# Mutating a minibinder against a bacterial restriction enzyme domain

The binder covered a surface of helices, loops and an adjoining strand on a bacterial protein containing a type I restriction enzyme R protein N-terminal domain. Two helices of the 72-residue minibinder made the contacts.

Target sequence: MPSYADLALYDRNGQLTAIAEVKNKLGTSREWATQLRRNILAHSENYNAGFFLLVTPDRLYLWKNTGTTALLIQPHYEINAEPIFAPYFERAGIDPRNVSAHAFELVVGAWLSDLVRAGEVPEQVANGQKWLVESGFLTAVKDGRLAYEVVV

Starting binder sequence: DDEDEEIFQFLVRLARRAIELLDERERRNGRGSEEDERFAAWMIRVVNNPRNSRLGKEEFMRRYDPFLRSAR

Here is the predicted structure of the unmutated complex.
């Protein structure tokens, strides 16, 4: 069976710039994220993306420019994700503590789609999500394209 | 319940495709619409509750067919 990334982001030139893995799990830690990313990379070939994003309903972990080798590297950013996803949960009328894995994946997809279409100062930056700019993630994905279940 | 699970998995696949189509439409048109945003939120709500898969399928198809035509 081919390996699939949950979501992929391509830049405006059509080059893979980020992959995102989505886990419907609360109360995770940096150590959990470090181990999980390593395991994912160990079973995935040619994930040649500048950014790796691991997303849960309450935590978001981002790695930048770590290559494709399955190494134990701690995330460069560890972010409280609750403010990011709260508007999406509110609009959908669902409780993030009881969200299904499929629904949360769609929430993440909707959020990333908004970032791809965002102007120079997206709402997420205005709400104190400065890591989007500081990491270079927003610049990398702007005007790009989102895809679900990317074969690698 | 095997039929309900098959219906649910079908709805999940359609919802993923719908989000991709919304992204493509916004790329072409430079903007989304409030109606598209409500449709996306509704789809998220439907896939959040697998126990209502059959009711969700009927309502989903009623909304999805017009959406698909407008997205082309």
């Amino acid at each position: 069976m081919p390996s699939y990334a949950d979501l992929a982001l391509y830049d405006r030139n059509g080059q893979l710039t980020a992959i995102a893995e989505v886990k419907n799990k609360l109360g995770t830690s940096r150590e959990w994220a470090t181990q999980l990313r390593r395991n994912i990379l160990a079973h995935s070939e040619n994930y040649n993306a500048g950014f790796f994003l691991l997303v849960t309903p309450d935590r978001l972990y981002l790695w930048k420019n770590t290559g494709t080798t399955a190494l134990l590297i701690q995330p460069h950013y560890e972010i409280n994700a609750e403010p990011i996803f709260a508007p999406y949960f509110e609009r959908a009328g669902i409780d993030p503590r009881n969200v299904s894995a499929h629904a949360f994946e769609l929430v993440v997809g909707a959020w990333l789609s908004d970032l791809v279409r965002a102007g120079e100062v997206p709402e997420q930056v205005a709400n104190g999500q400065k890591w989007l700019v500081e990491s270079g993630f927003l610049t990398a994905v702007k005007d790009g394209r989102l895809a679900y279940e990317v074969v690698v | 319940d095997d039929e309900d699970e098959e219906i649910f998995q079908f709805l999940v696949r359609l919802a993923r495709r719908a989000i991709e189509l919304l992204d493509e439409r916004e790329r072409r048109n430079g903007r989304g619409s409030e109606e598209d945003e409500r449709f996306a939120a509704w789809m998220i709500r439907v896939v959040n509750n697998p126990r209502n898969s059959r009711l969700g399928k009927e309502e989903f198809m009623r909304r999805y067919d017009p959406f698909l035509r407008s997205a082309r």

All structures and binding effects were computed, not measured. Each candidate was made from, and compared with, the best design so far, called the incumbent. Mutations were always in the binder, and every residue numbered above 72 below is the target's.

## The first helix and the target's strand

The first candidate carried asparagine in place of Ile19, which packed against the target's Tyr148, and glutamine in place of Glu24, which had no steady partner. Versus the starting design, it was predicted to bind worse. Asn19 hydrogen-bonded to Tyr148 and Gln24 grazed Arg145, but the binder's Val47 lost its backbone hydrogen bond to Ser100. Reduced nonpolar surface at position 19 may have contributed, though neither mutation was tested alone.

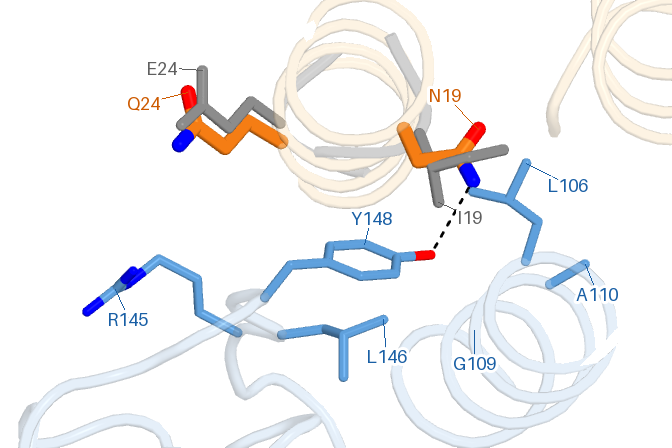
Asparagine in place of Ile19 and glutamine in place of Glu24 near the target's Arg145 and Tyr148, with old side chains gray, new ones orange and target residues blue. Throughout, dashed lines are the polar contacts of just the one model drawn; a bond that most other predictions lack is treated as absent in the text.

Next came lysine in place of Arg16, which formed salt bridges with the target's Glu105 and Glu149 and packed against Tyr148 and Glu149. Checked in silico, this looked like an upgrade, and it became the incumbent. Lysine kept the charge and the same partners, so the contacts did not explain the gain.

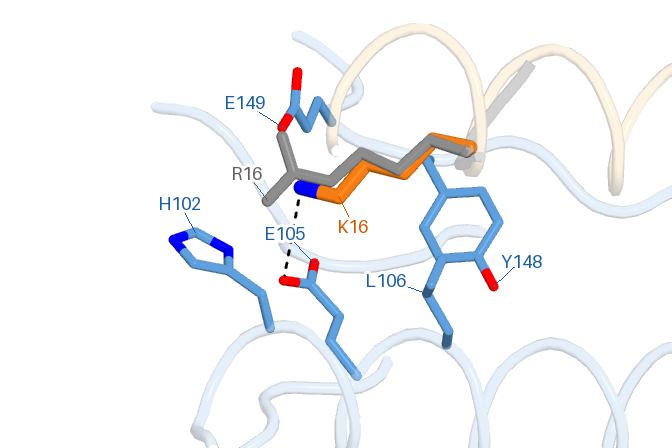
Lysine in place of Arg16, with the target's Glu105, Tyr148 and Glu149.

## Helical and acidic surfaces

Tyrosine was tried in place of Asn48, which lay against the target's Ile94, Val99 and Ala103 and hydrogen-bonded to the Ser100 backbone. Relative to the incumbent, predicted affinity was greatly lowered. No reliable binding arrangement emerged; the ring was probably too bulky and unable to reproduce the amide's hydrogen bond.

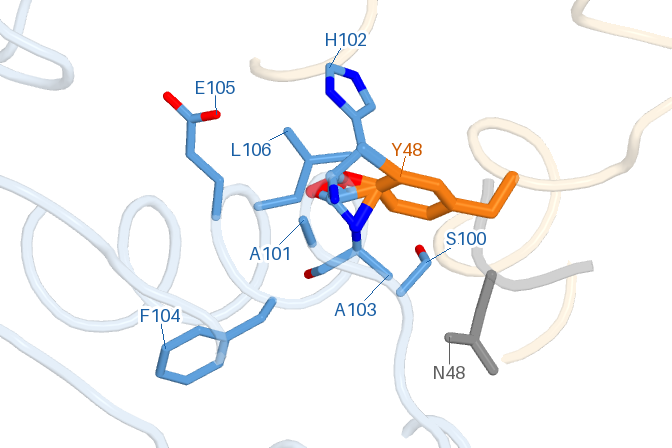
Tyrosine in place of Asn48, with the target's Ser100, Ala103 and Leu106.

Another candidate had leucine in place of Lys16, the salt-bridge partner of the target's Glu105 and Glu149. The computed outcome was a large loss. The binder could not be placed with confidence, suggesting that these acidic residues needed a positive charge opposite them.

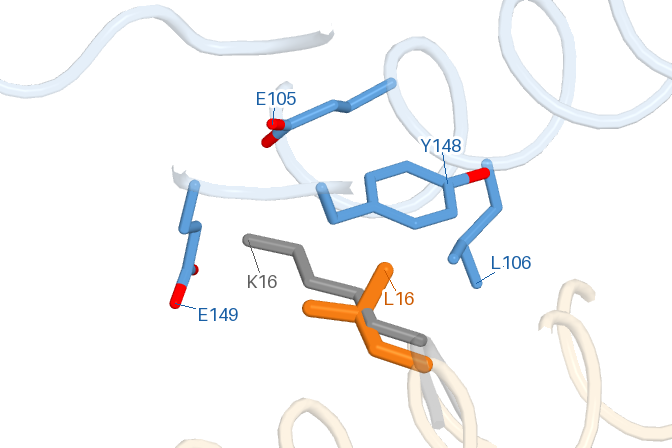
Leucine in place of Lys16, laid onto the earlier design's pose beside the target's Glu105 and Glu149.

Glutamate was put in place of Arg45, which hydrogen-bonded to the backbone of the target's Ala92. With this mutation, the modelled target was engaged far worse than by the incumbent. Glu45 only brushed Ala92 and Ile94, presumably because a carboxylate cannot donate a hydrogen bond to a backbone carbonyl.

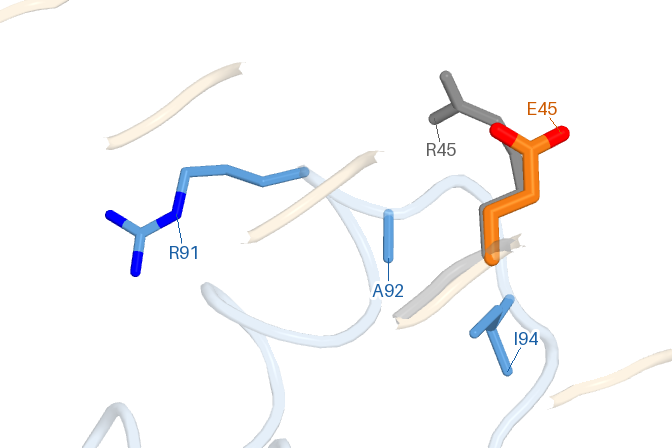
Glutamate in place of Arg45, with the target's Arg91, Ala92 and Ile94.

## Along the first helix

Glutamate was then tried in place of Asp23, which in the incumbent hydrogen-bonded to the target's Ser113. Predicted binding held steady, and the incumbent stayed. Glu23 rested against Ser113 and Val116, perhaps offsetting the lost hydrogen bond with packing.

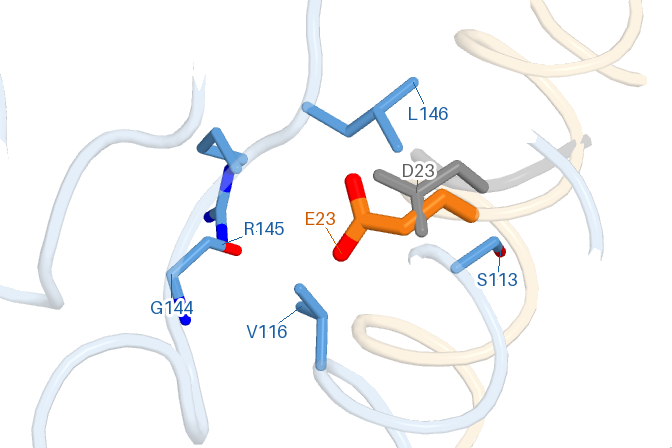
Glutamate in place of Asp23, with the target's Ser113 and Val116.

The next mutation was asparagine in place of Val12, which packed against the target's His102. Versus the incumbent, it was expected to bind far worse. Asn12 added a hydrogen bond to His102, but the binder's Arg45 and Val47 lost theirs to the target backbone. A polar group here may have unsettled the wider interface.

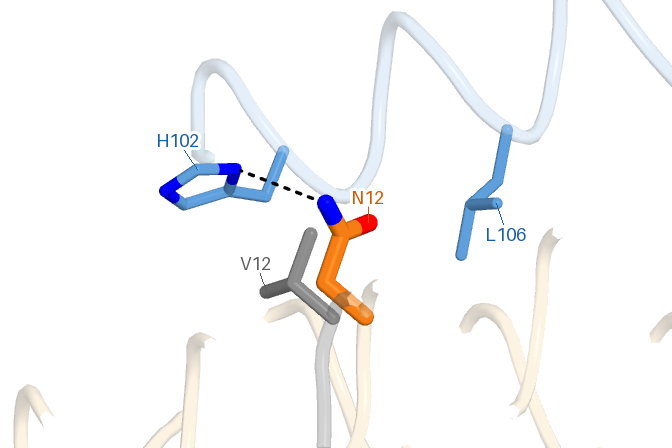
Asparagine in place of Val12, with the target's His102 and Leu106.

Arginine was tested in place of Asp23, the hydrogen-bond partner of the target's Ser113. In silico, it looked like a downgrade. Arg23 kept that bond and reached Leu146, but the binder's Ala15 left Leu106, and Glu20 lost its contact with Ala147 and its bond to the Tyr148 backbone. The long side chain may have displaced the helix.

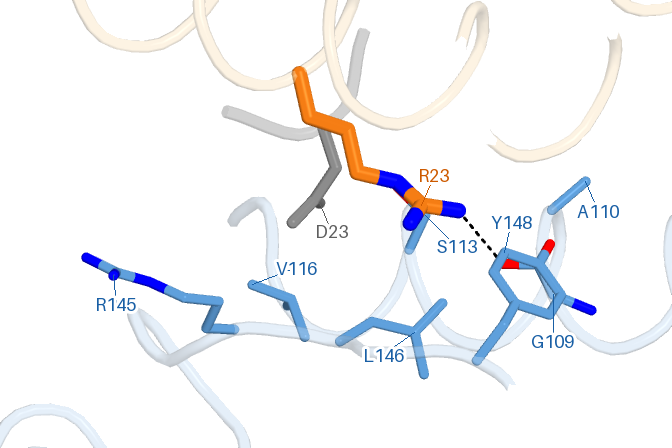
Arginine in place of Asp23, with the target's Ser113, Leu146 and Tyr148.

One candidate combined methionine in place of Arg17, which had no steady target contact, with serine in place of Glu20, which lay against Ala147 and Tyr148 and bonded to the Tyr148 backbone. Its predicted affinity was lower than the incumbent's. Met17 also found no lasting partner, and Ser20 hardly reached Tyr148. Shortening position 20 was the likelier cause, though it was not isolated.

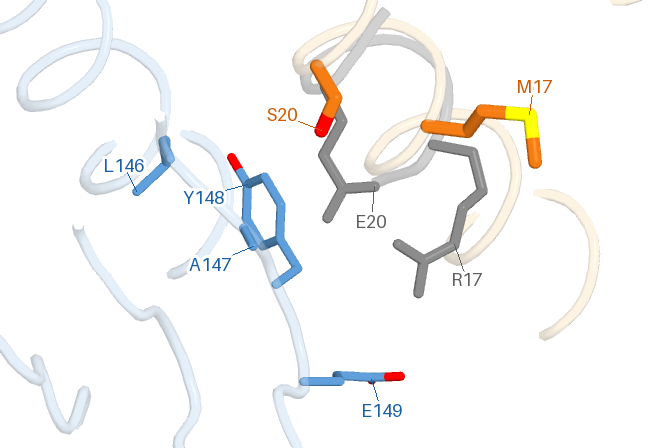
Methionine in place of Arg17 and serine in place of Glu20, with the target's Ala147 and Tyr148.

Arginine was next placed against the target's His102, in place of Val12. The computed result was a large loss. Arg12 hydrogen-bonded to His102 and formed a salt bridge with Glu149, yet the binder's Glu20 lost Ala147 and Val47 lost its bond to Ser100. As with asparagine, new polar contacts apparently could not substitute for a compact nonpolar side chain.

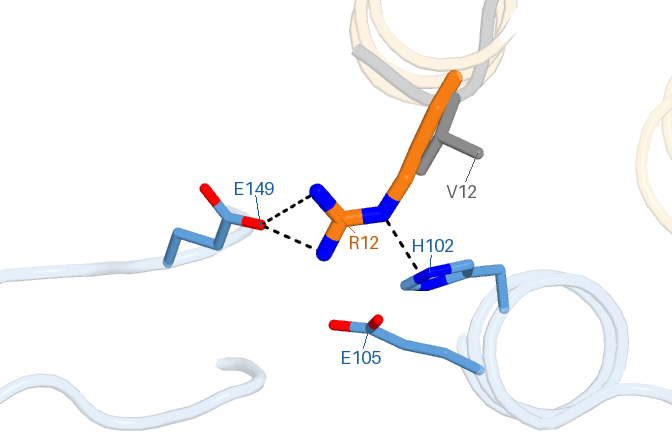
Arginine in place of Val12, with the target's His102, Glu105 and Glu149.

## The nonpolar patch and its surroundings

Valine in place of Ile44, which packed against the target's Ala92, Leu106 and Val107, was paired with glutamate in place of Asn48, which bonded to the Ser100 backbone. With both, the target was predicted to be engaged far worse. The binder's position became uncertain. Reduced packing, a charge among nonpolar residues, or both could have been responsible.

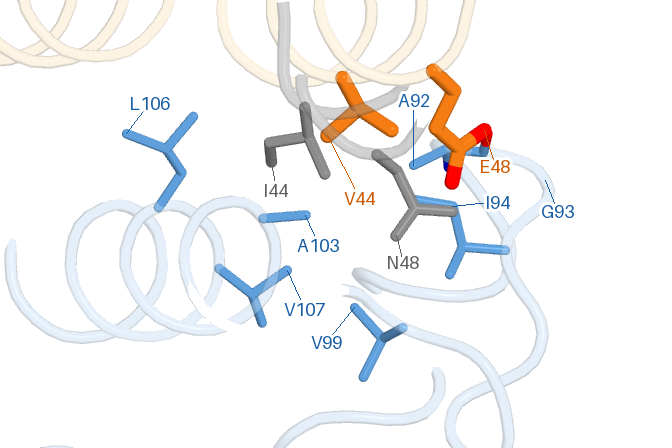
Valine in place of Ile44 and glutamate in place of Asn48, laid onto the earlier design's pose near the target's Ile94, Ala103 and Leu106.

Histidine in place of Val12, beside the target's His102, came with tryptophan in place of Ile19, which touched Leu106 and Tyr148. Modelled binding deteriorated. His12 hydrogen-bonded to His102, while Trp19 packed against Gly109, Ala110 and Tyr148 and hydrogen-bonded to the last. The binder's Glu20 lost its backbone bond to Tyr148, possibly because one or both larger side chains shifted the helix.

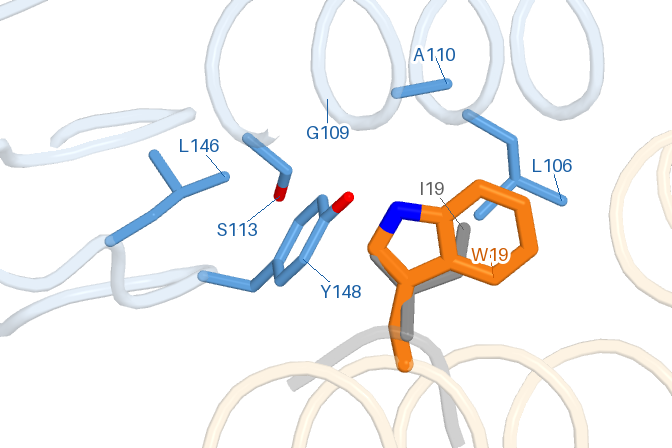
Tryptophan in place of Ile19, with the target's Gly109, Ala110 and Tyr148.

## The rim of the interface

Leucine was tried in place of Gln9, which only grazed the target's His102. It was predicted to bind about as well as the incumbent and was not kept. Leu9 was equally marginal, probably too peripheral to matter.

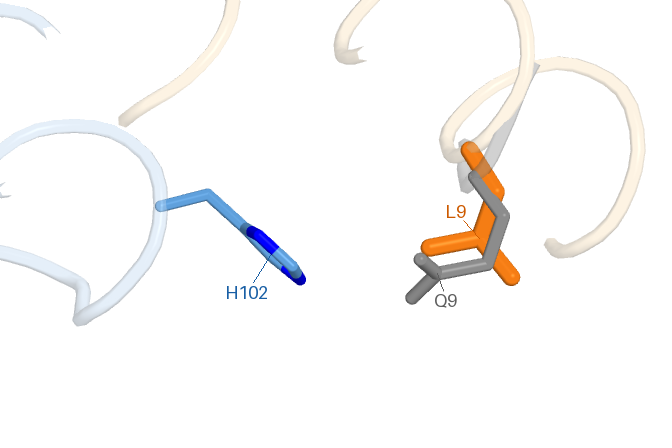
Leucine in place of Gln9, with the target's His102.

Tryptophan in place of Glu26, salt-bridged to the target's Arg117, accompanied alanine in place of Arg27, which lay against the like-charged Arg145. In silico, the pair looked neutral, and the incumbent stayed. Trp26 packed against Arg117, Ala27 brushed it, and the binder's Asp23 took over the salt bridge, which may have compensated.

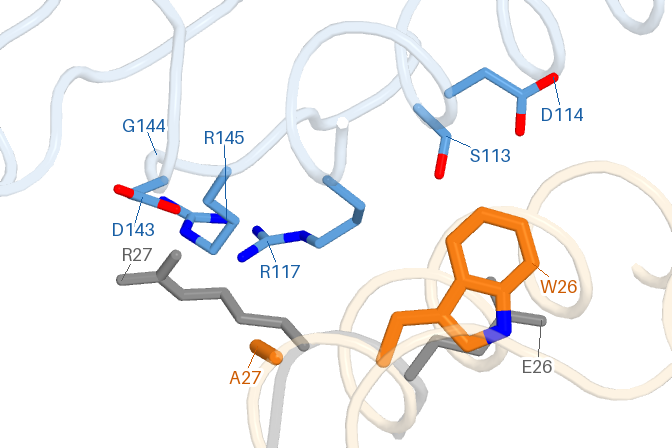
Tryptophan in place of Glu26 and alanine in place of Arg27, with the target's Arg117 and Arg145.

## Backbone contacts on both sides

Glutamine was put in place of Val47, which packed against the target's Ala103 and Leu106 and bonded through its backbone to Ser100. Predicted affinity fell sharply. No dependable complex was obtained; a longer, polar side chain probably suited this nonpolar site poorly.

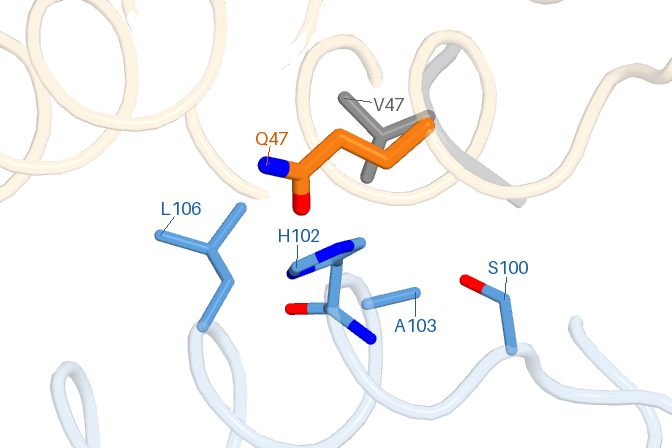
Glutamine in place of Val47, with the target's Ser100, Ala103 and Leu106.

Aspartate in place of Glu20, bonded to the target's Tyr148 backbone, was combined with valine in place of Asp23, bonded to Ser113. The computed outcome was a loss. Asp20 only skimmed Arg145 and Leu146, Val23 merely packed against Ser113, and the binder's Val47 lost its bond to Ser100. Aspartate seemed too short and valine lacked a polar group, but their effects could not be separated.

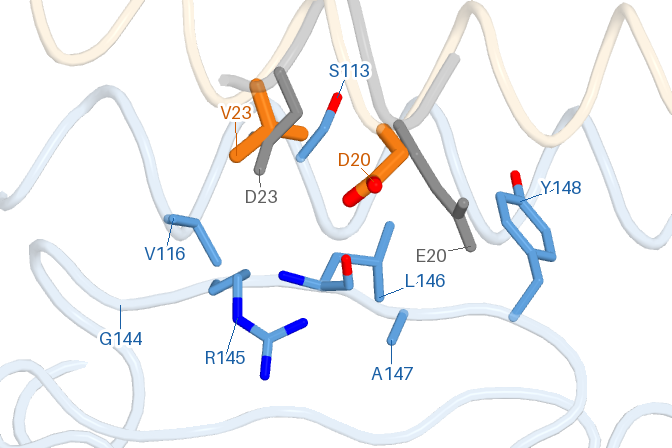
Aspartate in place of Glu20 and valine in place of Asp23, with the target's Ser113, Leu146 and Tyr148.

Methionine in place of Ile19, which touched the target's Leu106 and Tyr148, was joined by glutamine in place of Asp23, the partner of Ser113. With both, the modelled target was engaged better, and this candidate became the incumbent. Met19 packed against Ala110 and Tyr148, while Gln23 lay against Arg145 and Leu146 and hydrogen-bonded to the Leu146 backbone. The binder's Arg45 also gained a bond to the Arg91 backbone. Flexible packing and an amide reaching the strand may both have helped; neither mutation could be credited alone.

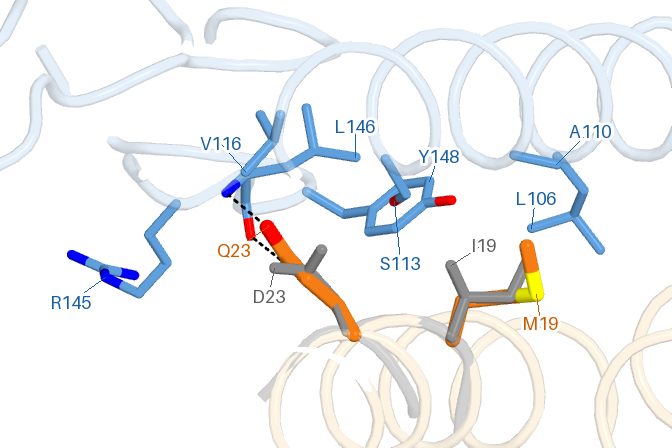
Methionine in place of Ile19 and glutamine in place of Asp23, with the target's Ala110, Leu146 and Tyr148.

Valine in place of Ala41, which touched the target's Arg91 and Ala92, came with phenylalanine in place of Asn52, which lacked a steady partner. Predicted binding was essentially unchanged, and neither was retained. Val41 kept the same neighbours and Phe52 found none. Nearby, the binder's Glu37, Ile44 and Arg45 gave up contacts with Arg91 or Ala92, perhaps cancelling any benefit of added bulk.

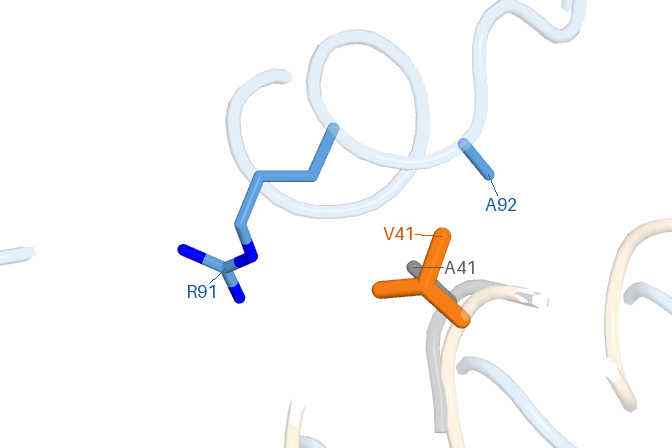
Valine in place of Ala41, with the target's Arg91 and Ala92.

Aspartate in place of Glu20, bonded to the target's Tyr148 backbone, was also paired with tyrosine in place of Val47, which packed against His102, Ala103 and Leu106. Versus the incumbent, this candidate was predicted to bind far worse and could not be positioned reliably. The ring may have crowded the site, although aspartate had also appeared in an earlier losing pair.

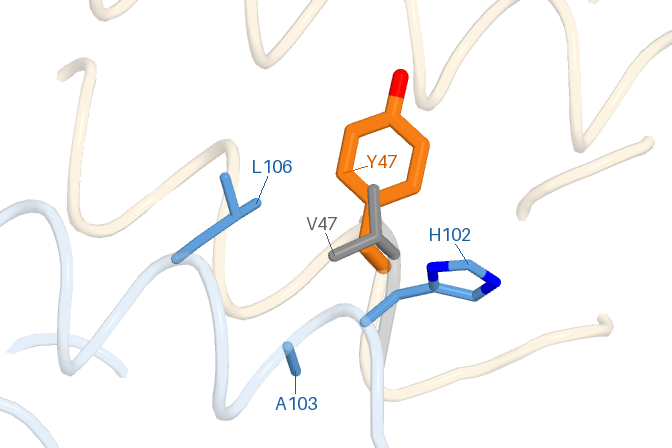
Tyrosine in place of Val47, with the target's His102, Ala103 and Leu106.

## The resulting interface

The best design carried lysine in place of Arg16, methionine in place of Ile19 and glutamine in place of Asp23. It had a confidently modelled interface and was predicted to bind far better than the starting design.

Final binder sequence: DDEDEEIFQFLVRLAKRAMELLQERERRNGRGSEEDERFAAWMIRVVNNPRNSRLGKEEFMRRYDPFLRSAR

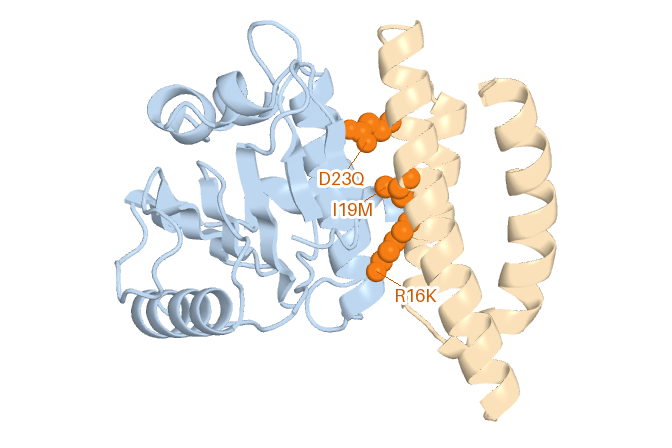
The final complex, with the target pale blue, the binder pale orange and side chains that differ from the start as orange spheres.

The predictions favored compact nonpolar side chains at binder positions 12 and 47, facing the target's His102, Ala103 and Leu106, with Ile44 retained alongside. Position 16 called for a positive charge, preferably lysine, between Glu105 and Glu149. Hydrogen bonds to the target backbone featured throughout: Glu20 to Tyr148, Gln23 to Leu146, Arg45 near Arg91 and Ala92, and Asn48 to Ser100. Methionine at 19 was favored together with Gln23, while positions 9, 26, 27, 41 and 52 tolerated the changes tried.

The predictions argued against polar or bulky residues at 12 and 47, removing the charge at 16, arginine at 23, charge reversal at 45 and an aromatic ring at 48. Shortening Glu20 also appeared unfavorable, though it was only tested alongside other mutations.